Recognition of a Pedobacter ECF sigma factor by a minibinder

A tryptophan set among tyrosines marks the helical site studied here. The target is an RNA polymerase sigma-70 factor of the ECF subfamily from Pedobacter, possibly one domain of it, and the binder has 88 residues. All structures and outcomes come from computational prediction, and none has been tested experimentally.

Target: MFQEIIAGLGARDERIQERIYVHYWGYLMGISTRYFKDRNAAKEVVNDSFMKAFKTMYDFRHDHNLIDFQKTFKAWLAKITVRTALDRIRASKSVLSYVDEYEEGTVGYVEVEEKLFAEDILKLLHGIPDLHRTVFNLYEIEGFSHDEIASLLTIPVSSSRTYLTRAKQKLRELYKKSIEITDGIS

Starting design: MTEEELKKERMTQAYYKLWMLEATGKIMIKLFVPEDDGDNETAKAIDQLLEERMELVDNTDDPDEAEEIYRETKVELEKLIEKLVEEN

Predicted structure:
């Protein structure tokens, strides 16, 4: 698969776009759902990110090493997606305010166990304030420094540190509470 | 939808499920493993499992095989996450 992508990039062959989409749609969707509770907003970010990636990917530079290409290309896609998500967040007041979100009733279908495991972790992440969640994602998952996060979100560096600490503390508490209830019964 | 389109959709969803396991593993490591414990053995096992299973999916075009890899990976990941949390 990746050797064909490398060859297609060199030849500027658009047929590789489908292979990239099949492999990475879920990766981008996973990134987007860490930032957005709303599935439609998450999907729009993914679509916008692929549009940006497909427009510029033929200028993507990489070493000829296949392993380095895979890591570098994955990271490049992630960077586009995080930036696209942040642009949408900054266009909205909800990230810049410390306000609990109100959720309308959701028409949700809970599929057996496989979805519950992944969705349970995302539910914890969606259960903290938007700004805390955004700082957690940028620092722990995406690897930005607190200085970079402060600049991206227009907040003090000390606030970035505080929000991270609060996010992690709350997420640990929510997770341990959920498994204590289950373990105490069985 | 053609058979080829359905196959692509099933492969796309199989990759999505595996990427969600990868995200889950990473989040749990960041929540429970101290930042100064860069040699945590359970965290390394989680990272290794997810990397190896994604590579297995890359070597198949069969959605049934990809979905089985996902199911096996989920079971193993759940055990490692329980161990990770218990240790920390």
């Amino acid at each position: 698969m990746f050797q064909e992508i490398i060859a297609g990039l060199g030849a500027r062959d658009e047929r590789i776009q489908e292979r990239i989409y099949v492999h990475y749609w879920g990766y981008l969707m996973g990134i987007s759902t860490r930032y957005f509770k709303d599935r439609n907003a998450a999907k729009e970010v993914v679509n916008d990110s692929f549009m940006k990636a497909f427009k510029t990917m033929y200028d993507f530079r990489h070493d000829h090493n296949l392993i380095d290409f895979q890591k570098t290309f994955k990271a490049w896609l992630a960077k586009i997606t995080v930036r696209t998500a942040l642009d949408r967040i900054r266009a909205s007041k909800s990230v810049l305010s410390y306000v609990d979100e109100y959720e309308e009733g959701t028409v949700g279908y809970v599929e057996v166990e496989e979805k519950l495991f992944a969705e349970d972790i995302l539910k914890l992440l969606h259960g903290i304030p938007d700004l805390h969640r955004t700082v957690f994602n940028l620092y722990e998952i995406e690897g930005f420094s607190h200085d970079e996060i402060a600049s991206l979100l227009t907040i003090p560096v000390s606030s970035s540190r505080t929000y991270l600490t609060r996010a992690k503390q709350k997420l640990r508490e929510l997770y341990k509470k959920s498994i204590e209830i289950t373990d105490g019964i069985s | 939808m053609t058979e080829e389109e359905l196959k692509k959709e099933r492969m796309t969803q199989a990759y999505y499920k595996l990427w969600m396991l990868e995200a889950t593993g990473k989040i749990m490591i960041k929540l429970f493993v101290p930042e100064d414990d860069g040699d945590n053995e359970t965290a390394k096992a989680i990272d290794q499992l997810l990397e190896e299973r994604m590579e297995l999916v890359d070597n198949t075009d069969d959605p049934d095989e990809a979905e089985e890899i996902y199911r096996e990976t989920k079971v193993e990941l759940e055990k490692l996450i329980e161990k990770l949390v218990e240790e920390n």

The binder's first helix runs from that tryptophan, Trp25, past the target's Tyr27 to a nonpolar patch formed by Ile121, Phe136, Leu171 and Tyr175. Its third helix meets the target's Phe117 and Tyr175. Every substitution is in the binder, and each variant is compared with the reference, the best design so far.

(1) E22K, K26Q and L31N, all in the first helix, are predicted to weaken binding. Reversing the charge at binder position 22 removes a salt bridge to the target's Lys74. Asn31 keeps leucine's backbone hydrogen bond to target Arg172 but loses contact with Phe136, while Gln26 settles against target Ile141. The broken ion pair and the polar amide in a nonpolar patch are both plausible costs.

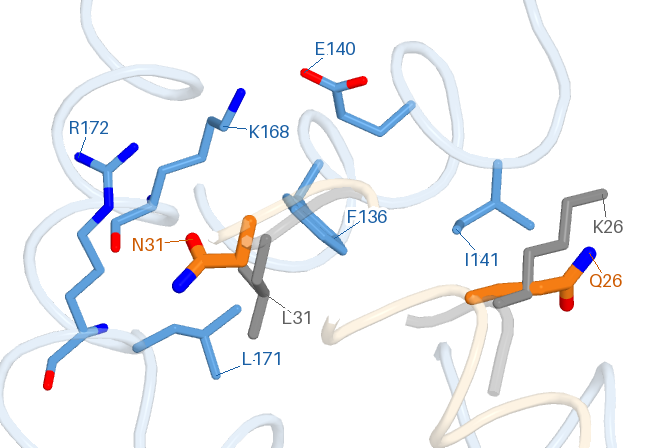
L31N and K26Q near target Phe136, Ile141 and Leu171, with old side chains gray, new ones orange and target residues blue. These views use one predicted model apiece and draw its polar contacts as dashes; some don't hold up in repeat predictions, and the text doesn't count them.

(2) With K26I and E35P, predicted binding is essentially unchanged. Binder Ile26 only grazes the target's Ile141, as the lysine did. Proline in the loop removes a negative charge near target Glu140, but relieving that possible repulsion brings no evident benefit. The reference stands.

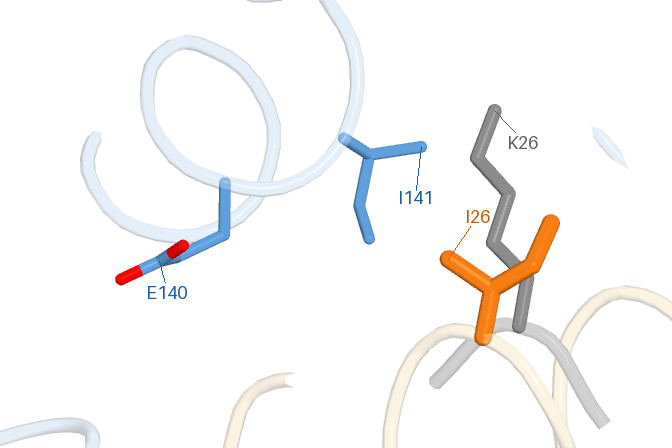
K26I beside target Glu140 and Ile141.

(3) Q13M with L31D gives a large predicted loss. Binder Asp31 forms a salt bridge with the target's Arg172 but gives up leucine's packing on Phe136, Lys168 and Leu171, and the binder shifts. Met13 loses only a faint contact with target Trp25. An ion pair probably cannot repay the cost of placing a carboxylate against nonpolar side chains.

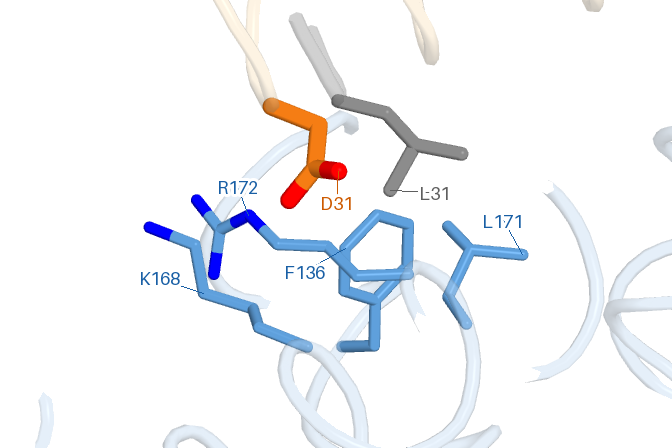
L31D among target Phe136, Lys168, Leu171 and Arg172.

(4) K17M, L21M and V85T leave the predicted stability about where it was. Binder Met17 reaches target Glu119, while Met21 trades leucine's packing on Phe117 for a light touch on Ala118. In the third helix, threonine, similar in shape to valine, still rests on target Tyr175. None is retained.

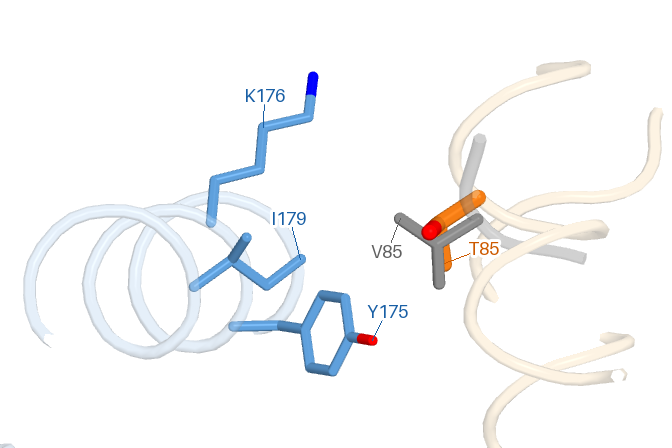
V85T near target Tyr175, Lys176 and Ile179.

(5) The combination of K8Q, E22N and F32H is predicted to destabilize the complex. Neutral amides at binder positions 8 and 22 forfeit the salt bridges to the target's Glu18 and Lys74. His32 keeps phenylalanine's contact with target Tyr175, but not those with Arg172 and Lys176. Lost charge pairing is a likely contributor, though the substitutions cannot be separated.

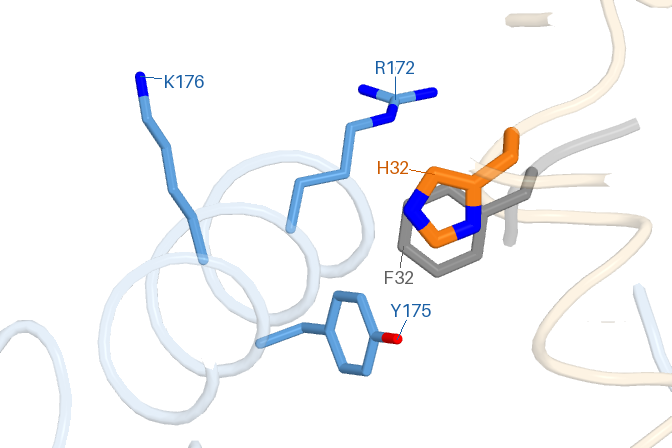
F32H beside target Arg172, Tyr175 and Lys176.

(6) E22Q with L31D is predicted to bind far more weakly. The binder can no longer be placed reliably, so the new contacts are unknown. The substitutions remove the charge that paired with target Lys74 and the leucine that lay on Phe136 and Leu171. Aspartate at binder position 31 has now accompanied a large predicted loss in different combinations, which casts suspicion on it.

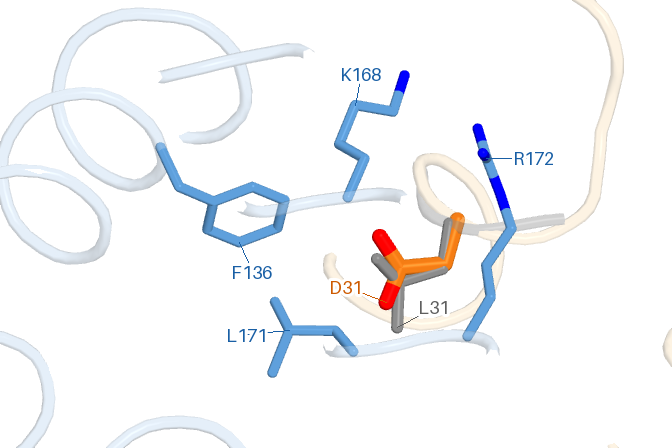
L31D, with the variant superposed on the reference pose, near target Phe136, Leu171 and Arg172.

(7) K17R, K30Y and F32V produce no appreciable predicted change. Binder Tyr30 lies against the target's Phe136, Glu140 and Lys168, without the backbone hydrogen bond that lysine made to Lys168. The smaller Val32 holds only target Tyr175, and Arg17, like the lysine before it, finds no lasting partner. Added packing at position 30 may offset what position 32 surrenders. The starting design remains the reference.

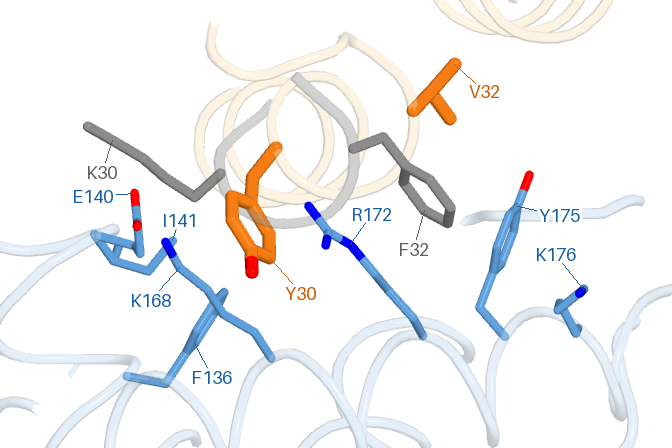
K30Y and F32V near target Phe136, Glu140, Lys168 and Tyr175.

(8) K8R, K17G and K74R are predicted to strengthen binding. Binder Arg8 preserves the salt bridge to target Glu18 and the packing on Val22. In the binder's third helix, Arg74 adds target Ala118 to an existing contact with Phe117, while position 17 still makes no steady contact. These small differences do not clearly explain the gain. All three substitutions enter the new reference.

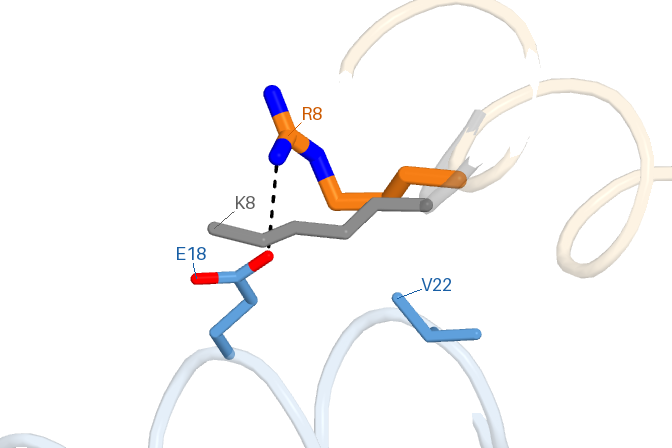
K8R beside target Glu18 and Val22.

(9) A predicted loss follows Y16L, E78R and I81L. Binder Leu16 touches the same target residues as the tyrosine: Trp25, Gly26 and Met29. In the third helix, however, positions 78 and 81 both leave the target's Phe117, with Arg78 merely brushing Thr182. Uncovering that aromatic ring may be the cost, although leucine also offers Trp25 less surface.

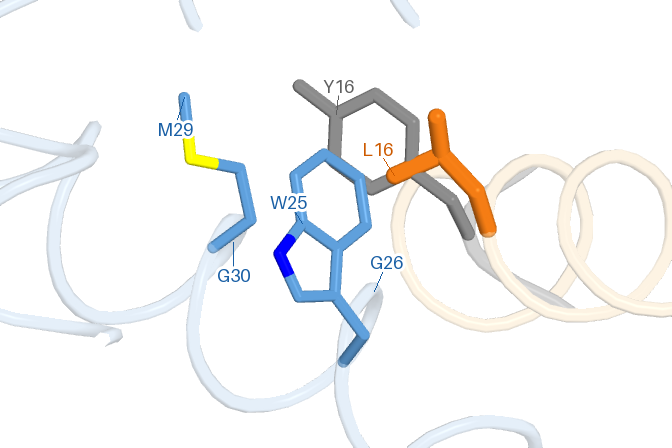
Y16L against target Trp25, Gly26 and Met29.

(10) T12I and M20Q are predicted to stabilize the complex. Binder Thr12 packed only on target Trp25, whereas isoleucine also reaches Tyr21 and Val22. Gln20 exchanges methionine's packing on target Leu122 for glancing contacts there and at Gly30 and Ala118. Replacing a hydroxyl with hydrocarbon in an aromatic corner is the likelier source of the gain, though it is not tested alone. Both substitutions are carried forward.

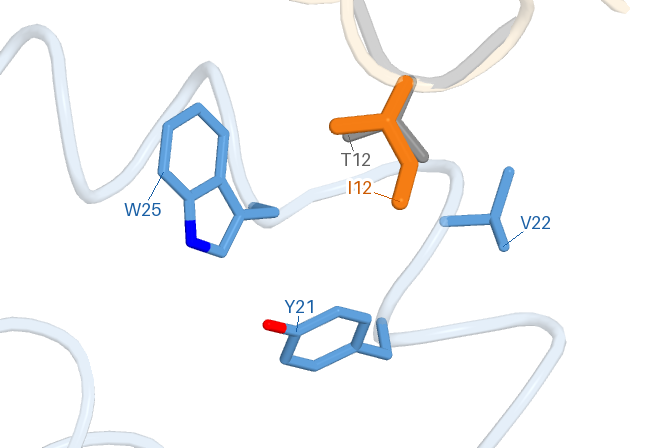
T12I among target Tyr21, Val22 and Trp25.

(11) With F32I and V85I, the binder is predicted to bind more weakly. Its Phe32 and Val85 both packed on the target's Tyr175, which the isoleucines scarcely reach, and position 32 also leaves Arg172. New salt bridges elsewhere do not compensate. Since valine at 32 kept Tyr175 in variant 7 without a predicted loss, coverage of this ring may matter more than aromaticity in the binder.

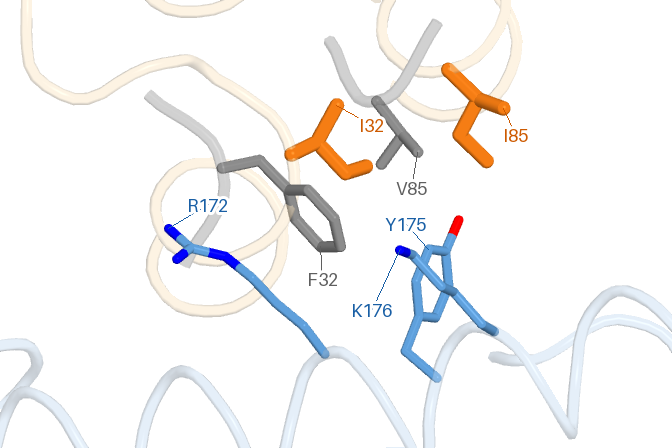
F32I and V85I around target Arg172, Tyr175 and Lys176.

(12) R8K and Q13M make little difference to predicted binding. Binder Lys8 keeps the salt bridge to target Glu18, packing on Val22 in place of Tyr21, and position 13 remains marginal beside Trp25. Either cation seems to serve at position 8, and the tolerance of Q13M here points to L31D as the cause in variant 3. The reference is kept.

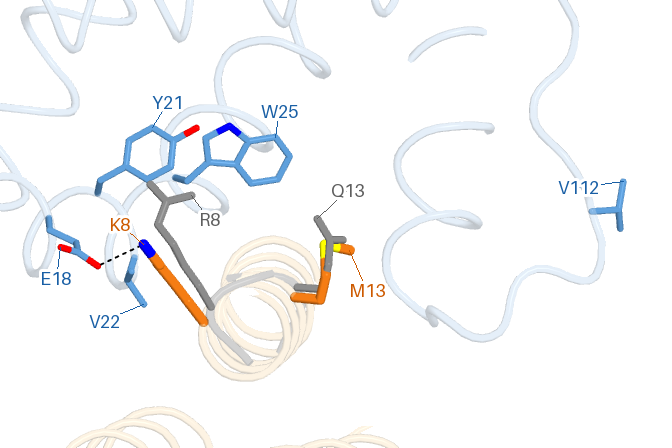
R8K and Q13M near target Glu18, Val22 and Trp25.

(13) Y16F with D58S is predicted to be roughly neutral. Binder Phe16 retains the target's Trp25, Gly26 and Met29 and adds Tyr109. In the second helix, Ser58 gives up aspartate's hydrogen bond to target His23 and touches Phe2. Neither that bond nor the tyrosine hydroxyl appears essential, but the variant is not adopted.

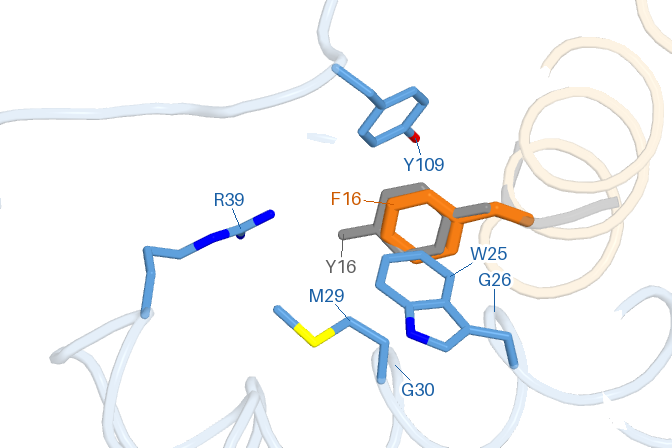
Y16F near target Trp25, Met29 and Tyr109.

(14) W19L and A23D are predicted to destabilize the complex severely. Binder Trp19 donated a hydrogen bond to the backbone of target His23 and packed on that residue, Tyr24, Gly26, Tyr27 and Lys74. Leucine keeps only Tyr27. Binder Asp23 gains a salt bridge to target Arg34, yet the pose moves. The likely cause is loss of the indole, whose broad face and NH leucine cannot supply.

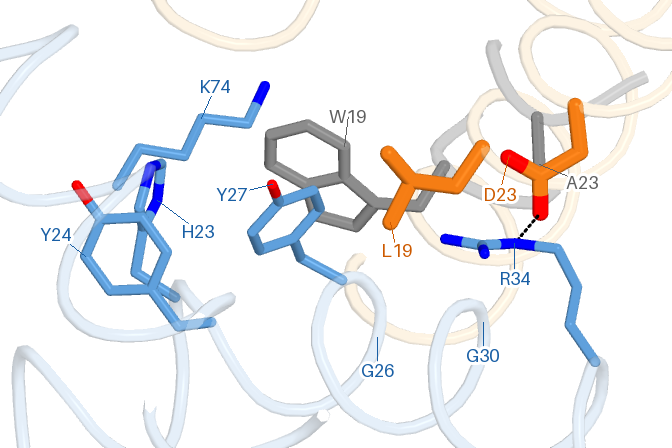
W19L and A23D near target His23, Tyr27, Arg34 and Lys74.

(15) For I12F and L31F, the result is a large predicted loss. Binder Phe12 keeps target Val22 and Trp25 but loses Tyr21. Phe31 keeps target Phe136, Leu171 and the backbone hydrogen bond, but no longer packs on Lys168 or Arg172. Both larger side chains thus touch less of the target, suggesting that shape matters as well as hydrophobicity at one or both positions.

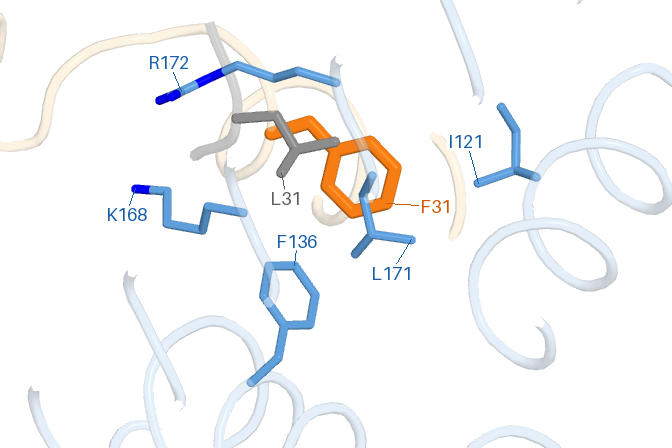
L31F among target Phe136, Lys168, Leu171 and Arg172.

(16) Y15R, Y16F and E78Y are predicted to weaken binding. Binder Arg15 keeps tyrosine's contact with target His23 but loses Val22, and Tyr78 leaves Phe117 to skim Leu116 and Ala118. Phe16 holds its contacts and adds target Gly30. Because Y16F was tolerated in variant 13, the other substitutions are the more probable causes.

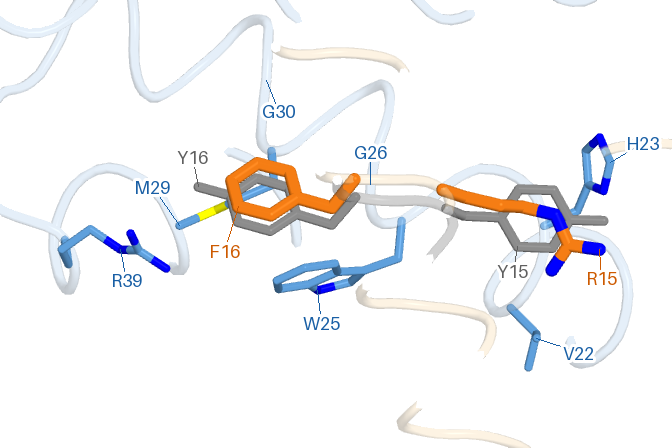
Y15R and Y16F near target Val22, His23, Trp25 and Met29.

The best design overall is variant 10, which carries K8R, T12I, K17G, M20Q and K74R. It is predicted to bind more tightly than the starting design, and its interface is modelled with confidence.

Final design: MTEEELKRERMIQAYYGLWQLEATGKIMIKLFVPEDDGDNETAKAIDQLLEERMELVDNTDDPDEAEEIYRETRVELEKLIEKLVEEN

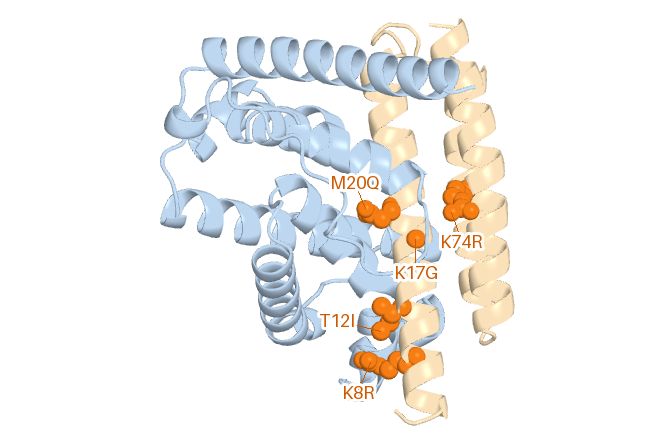
The final complex, with the target pale blue, the binder pale orange and side chains that differ from the start as orange spheres.

For this target, the predictions favor a long helix carrying well-fitted nonpolar side chains, though each preference is inferred from combined substitutions. The strongest cases are binder Trp19, against the target's His23 to Tyr27, and binder Leu31, against Phe136 and Leu171. Near target Trp25, they favor isoleucine at binder position 12, tyrosine at 15 and either tyrosine or phenylalanine at 16. A cation at binder position 8 complements target Glu18, and glutamate at 22 complements target Lys74. Binder Phe32 and Val85 cover target Tyr175, while Glu78 and Ile81 cover Phe117.

The predictions disfavor aspartate, asparagine or phenylalanine at binder position 31, removing the charge at 22, and withdrawing side chains from the target's Phe117 or Tyr175. Above all, they argue against trading close packing for a new salt bridge.